Designing an antibody Fv against an Enterococcus rivorum TfoX domain protein

The target is the TfoX C-terminal domain-containing protein of Enterococcus rivorum, possibly just one domain of it: MKIEDVDGIGKVSSGKLKKVGIHTAEKLDEVGSKAAFLLVFENVDKSACLSFLYSLEAGCRRMRTVQLPLETKKDLQKFYKSLK

The starting Fv, with each chain numbered sequentially, is: VH: QVQLQQSDAELVKPGASVKISCKASGYTDTDFYMHWAKQKPEQGLEWIGYINPEDGETKYNEKFKGKATLTADKSSSTAYMQLNSLTSEDSAVYFCKRGAFGHWGQGTTLTVSS VL: DIQMTQSPASLSVSVGETVTITCRASENVGIRFAWYQQKQGKSPQLLVYAADKLADGVPSRFSGSGSGTQYSLKINSLQSEDFGSYYCQHSRRGALTFGGGTRLEIK

None of these antibodies has been made or tested, so all structures and binding effects are predictions.

Do serine in place of heavy-chain Phe32 and tyrosine in place of light-chain Ser91 make a better or a worse binder? A far worse one, by prediction, so the starting design remains the template, the best so far. Phe32 rests against the target's Lys19, Asn43 and Val44, while Ser91 hydrogen-bonds to the target's Glu42. The variant has no reliable pose. Removing one ring may leave a hollow and adding another may cause crowding, but the two effects cannot be separated.

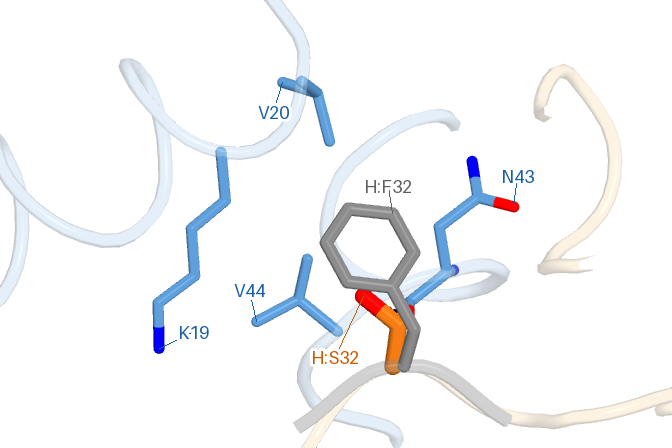
Serine in place of heavy-chain Phe32 near the target's Lys19, Val20, Asn43 and Val44, with the old side chain gray, the new one orange and the target's residues blue. Each close-up shows one of several predicted models, with close polar atoms joined by dashes; the text goes by what most predictions agree on, which may be fewer bonds.

Does phenylalanine in place of heavy-chain Tyr33 reduce the hold on the target? Yes, the predicted hold is reduced, and the template stays. Tyr33 lies along the target's Asn43 to Lys46 and hydrogen-bonds to the backbone of Lys46. Phenylalanine keeps the backbone-to-backbone bond with the target's Asn43 and trades contact with Asp45 for Glu42. Having no hydroxyl, it loses the bond to Lys46, which probably explains the cost.

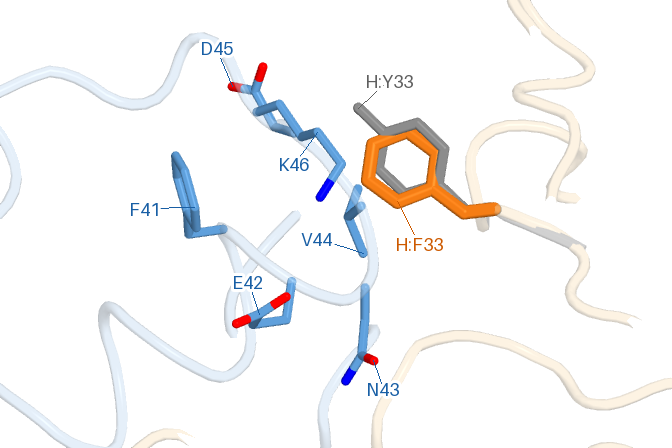
Phenylalanine in place of heavy-chain Tyr33, beside the target's Phe41 through Lys46.

With glycine in place of light-chain Arg93, would the variant bind better or worse than the template? Neither; it is predicted to bind about the same, and the swap is not kept. Neither residue touches the target steadily. Elsewhere, heavy-chain Asp29 loses its packing and salt bridge with the target's Lys19, which suggests that this pairing is dispensable.

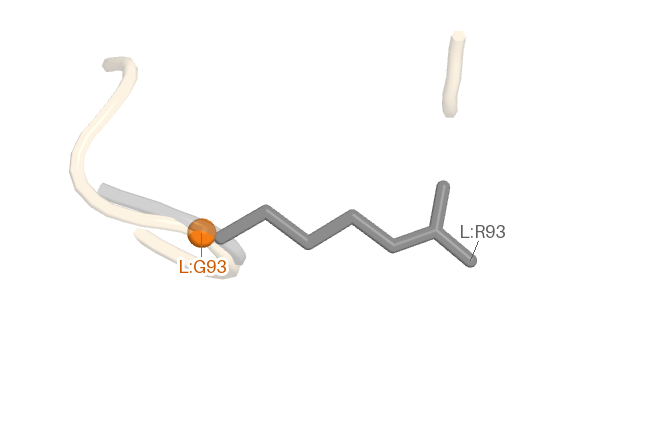
Glycine in place of light-chain Arg93, with no target residue near enough to draw.

Would the variant with serine in place of heavy-chain Gly99 bind less well than the template? Yes, far less well in the model, so glycine stays. Gly99 only grazes the target's Asn43, whereas serine presses against it and adds a hydrogen bond. However, heavy-chain Tyr33 loses its backbone bond and packing with Asn43, and heavy-chain Asp31 loses contact with the target's Val44. Even a small side chain here seems to displace more valuable contacts than it adds.

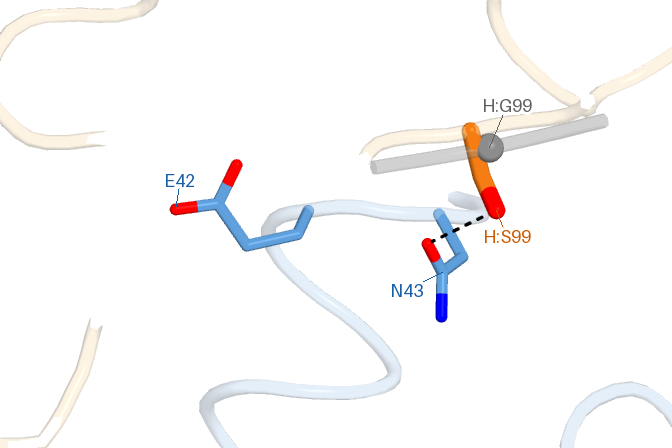
Serine in place of heavy-chain Gly99, beside the target's Glu42 and Asn43.

Do histidine in place of heavy-chain Tyr33 and asparagine in place of heavy-chain Gly99 weaken the interaction? Yes, the predicted interaction is much weaker, and both are dropped. Both original residues meet the target's Asn43, and without them no dependable pose emerges. Asparagine is larger than the serine just tried, so crowding at position 99 is plausible, though the shorter histidine may also contribute.

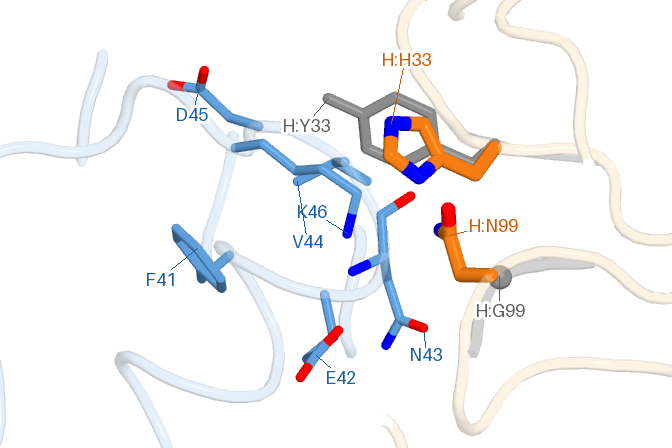
Histidine and asparagine in place of heavy-chain Tyr33 and Gly99, laid onto the template's pose beside the target's Phe41 through Lys46.

Would phenylalanine in place of heavy-chain Ala100 and proline in place of light-chain Ile31 tighten or loosen the grip? They are expected to loosen it greatly, and neither is kept. Phe100 repeats alanine's contacts, touching the target's Glu42 and bonding through its backbone to Asn43. Pro31 retains the target's Leu38 and Phe79 but loses Lys34. Heavy-chain Phe101 also loses the target's Glu42, and heavy-chain Asp31 loses Val44. Either the added bulk or proline's constraint on the loop could be responsible.

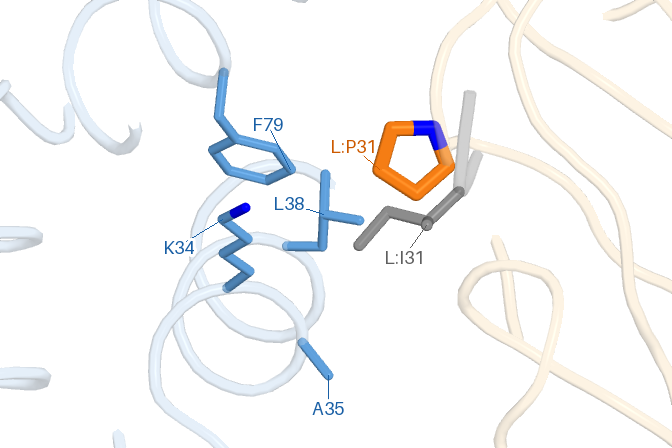
Proline in place of light-chain Ile31, near the target's Lys34, Ala35, Leu38 and Phe79.

Do isoleucine in place of heavy-chain Phe101 and asparagine in place of light-chain Lys53 make a better or a worse binder? A better one, by prediction, and this step supplies the new template. Ile101 preserves the packing with the target's Leu38 and Glu42 and the backbone bond to Asn43, and also reaches Leu39. Asn53 still bonds to the backbone of the target's Val31 but gives up Ala35. A branched aliphatic side chain may fit the two leucines better than a flat ring, although neither swap is tried alone.

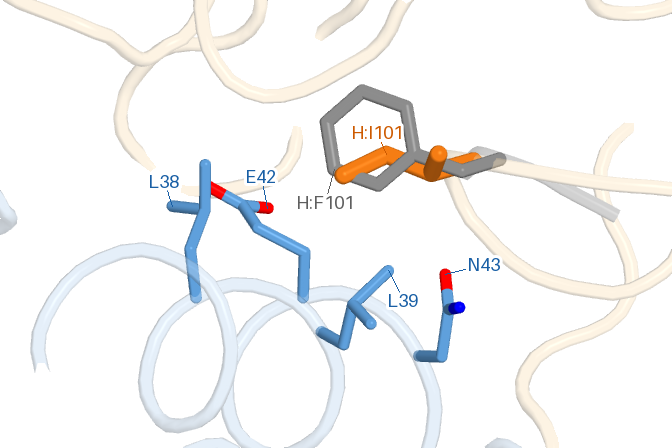
Isoleucine in place of heavy-chain Phe101, near the target's Leu38, Leu39, Glu42 and Asn43.

Do glutamate in place of heavy-chain Tyr27 and asparagine in place of light-chain Ser91 reduce the hold? No, the modelled hold is essentially unaffected, and the template is unchanged. Position 27 makes no lasting target contact either way. Asn91 keeps serine's hydrogen bond to the target's Glu42 and adds some packing there, so either small polar residue appears to serve.

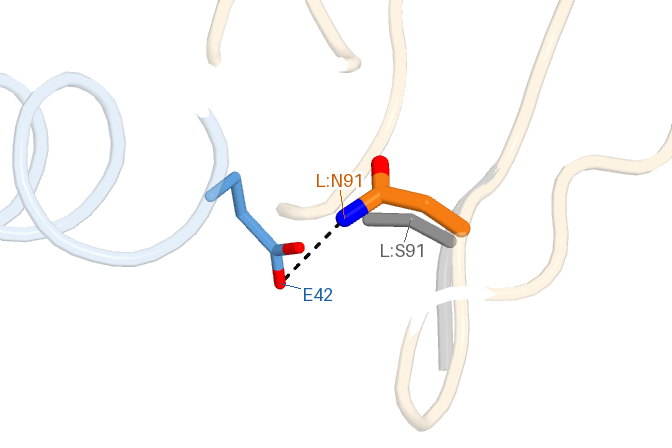
Asparagine in place of light-chain Ser91, beside the target's Glu42.

With glutamine in place of light-chain Arg32 and phenylalanine in place of light-chain Gly94, would the variant bind better or worse than the template? Better, the prediction says, and both are carried forward. Arg32, which paired with the target's Glu42 in the starting design, touches only Leu83 in this template. Glutamine keeps that contact, adds the target's Leu38 and hydrogen-bonds to Glu42. Where Gly94 merely brushed the target's Lys46, the new ring lies against Phe41, Glu42 and Lys46, plausibly filling empty space.

The surroundings shift too. Heavy-chain Tyr50 exchanges packing on the target's Lys46 for a hydrogen bond, heavy-chain Glu57 forms a salt bridge with that lysine, and light-chain Arg92 bonds to the backbone of the target's Ser82. The gain belongs to the two swaps jointly.

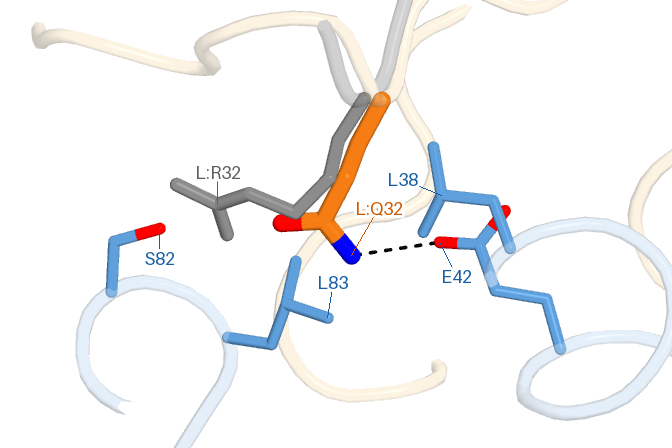
Glutamine in place of light-chain Arg32, near the target's Leu38, Glu42, Ser82 and Leu83.

Would the variant with phenylalanine in place of heavy-chain Tyr27 and leucine in place of light-chain Ala50 bind less well? Yes, it is computed to bind far less well, and both are discarded. Position 27 loses only a glancing contact with the target's Lys19. Leu50 extends beyond alanine's partner, the target's Ala35, to Leu38 and Leu39. Meanwhile heavy-chain Ile101 loses the target's Leu39 and Glu42, and light-chain Ile31 loses Lys34. Leucine may be intruding on its neighbors' space, though its effect is not isolated.

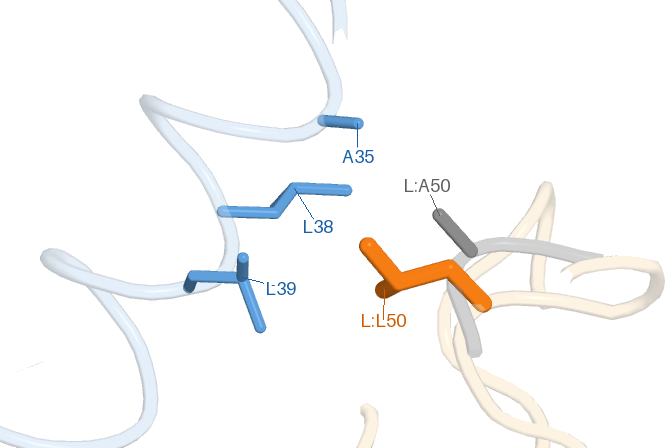
Leucine in place of light-chain Ala50, near the target's Ala35, Leu38 and Leu39.

Do glycine in place of heavy-chain Tyr50 and leucine in place of light-chain Phe94 weaken the interaction? Yes, severely according to the model, so the template stands. Tyr50's bond to the target's Lys46 disappears, as does Phe94's packing on Phe41, Glu42 and Lys46, and neither replacement makes steady contact. The salt bridge from heavy-chain Glu57 goes too. Together, the two rings seem to help hold the target's Lys46 in position.

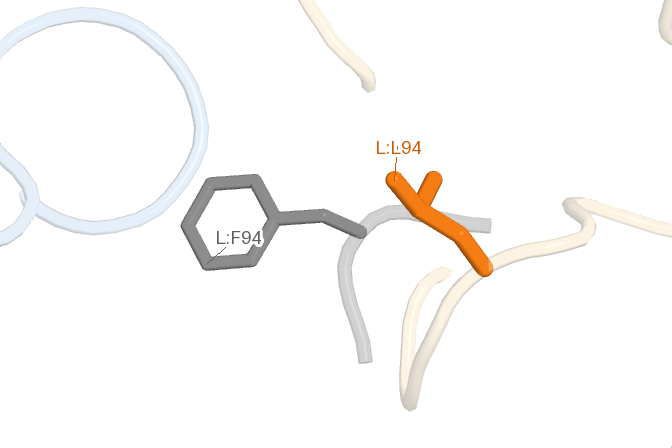
Leucine in place of light-chain Phe94, with the old binder laid onto the new pose and no target residue near enough to draw.

Would alanine in place of light-chain Tyr49 tighten or loosen the grip? The prediction is that it loosens it, and tyrosine is retained. This framework residue leans on the target's Leu39, which alanine scarcely reaches, and heavy-chain Ile101 also loses contact with the target's Glu42. The ring probably both covers the leucine and supports the neighboring heavy-chain loop.

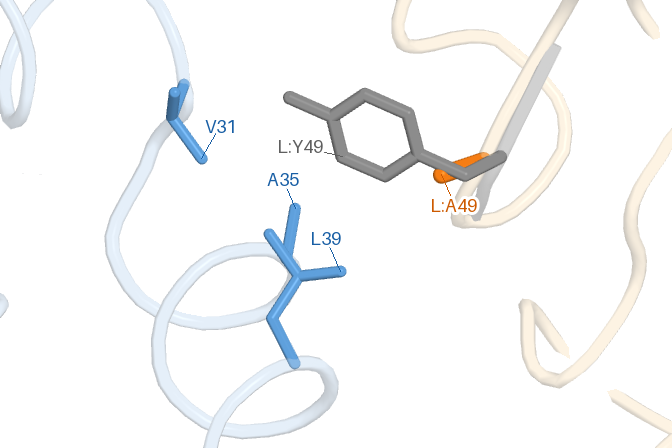
Alanine in place of light-chain Tyr49, near the target's Val31, Ala35 and Leu39.

Does lysine in place of heavy-chain Asn52 make a better or a worse binder? A better one is predicted, and it becomes the template. Asn52 has no stable target contact, while the longer lysine hydrogen-bonds to the backbone of the target's Val44. Its amine suits a backbone carbonyl, and the gain likely comes from adding this bond without disturbing others.

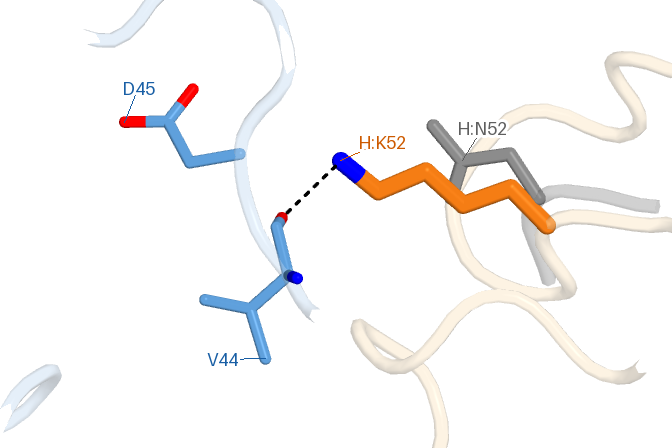
Lysine in place of heavy-chain Asn52, near the target's Val44 and Asp45.

In this template, does phenylalanine in place of heavy-chain Tyr33 reduce the hold? No, the predicted hold is about the same, and Tyr33 stays. The bond to the backbone of the target's Lys46 is lost again, while the packing and the backbone bond to Asn43 persist. The same swap was costly earlier. Perhaps heavy-chain Lys52, heavy-chain Glu57 and light-chain Phe94 now secure this part of the target well enough to make the hydroxyl optional.

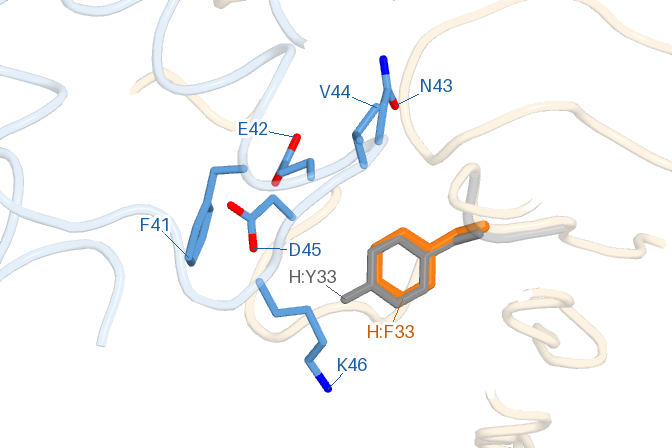
Phenylalanine in place of heavy-chain Tyr33, alongside the target's Phe41 through Lys46.

With proline in place of heavy-chain Glu57 and phenylalanine in place of light-chain Asn53, would the variant bind better or worse than the template? Worse, as modelled, and neither is adopted. Proline forfeits the salt bridge to the target's Lys46. Phe53 settles against the target's Val31 and Ala35 but cannot offer asparagine's hydrogen bond to the Val31 backbone. The new packing apparently fails to repay the lost polar contacts, though each swap's share is unknown.

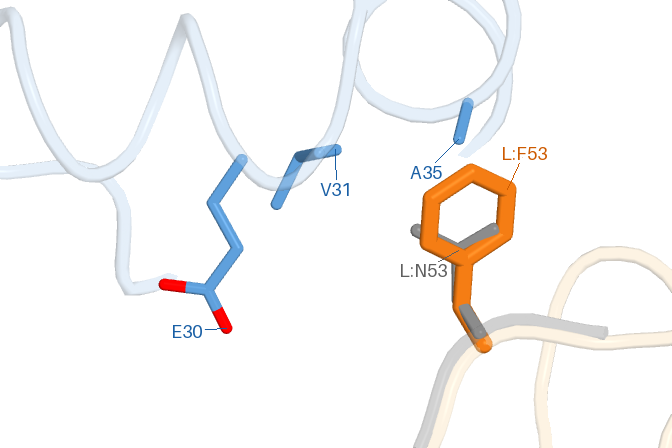
Phenylalanine in place of light-chain Asn53, near the target's Glu30, Val31 and Ala35.

The best design overall carries heavy-chain Lys52 and Ile101 with light-chain Gln32, Asn53 and Phe94. It has a confidently modelled interface and is predicted to bind far better than the start: VH: QVQLQQSDAELVKPGASVKISCKASGYTDTDFYMHWAKQKPEQGLEWIGYIKPEDGETKYNEKFKGKATLTADKSSSTAYMQLNSLTSEDSAVYFCKRGAIGHWGQGTTLTVSS VL: DIQMTQSPASLSVSVGETVTITCRASENVGIQFAWYQQKQGKSPQLLVYAADNLADGVPSRFSGSGSGTQYSLKINSLQSEDFGSYYCQHSRRFALTFGGGTRLEIK

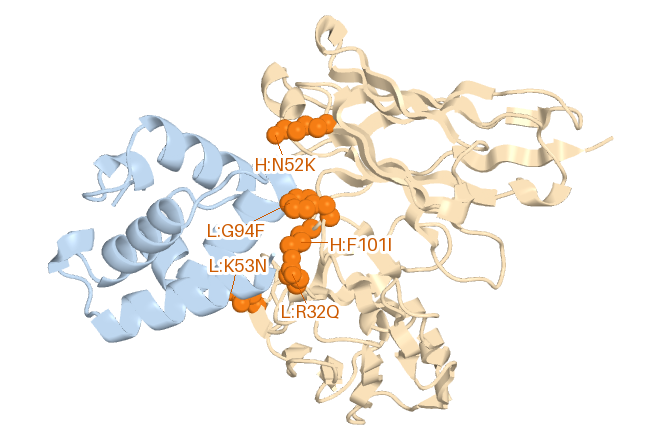
The whole final complex, with the target pale blue, the binder pale orange and the side chains that differ from the start as orange spheres.

What does this target want from a binder? The predictions favor a close fit around its stretch from Phe41 to Lys46. Its Asn43 takes hydrogen bonds from the backbones of heavy-chain Tyr33, Ala100 and Ile101, with glycine at heavy-chain 99 leaving room and rings at heavy-chain 32 and 33 packing alongside. Its Glu42 suits neutral hydrogen-bond donors at light-chain 32 and 91. Around its Val44 and Lys46, the favored arrangement is lysine at heavy-chain 52, glutamate at heavy-chain 57, and aromatic residues at heavy-chain 50 and light-chain 94.

On the target's Ala35, Leu38 and Leu39, the predictions favor nonpolar cover from heavy-chain Ile101 and light-chain Ile31, Tyr49 and Ala50, with a donor at light-chain 53 for the target's Val31 backbone. They argue against stripping away the contacting rings or enlarging heavy-chain Gly99 and, less certainly because those swaps came in pairs, against bulk at heavy-chain 100 or light-chain 50 and 91, and proline at light-chain 31 or heavy-chain 57. New contacts look most useful when they leave the existing ones in place.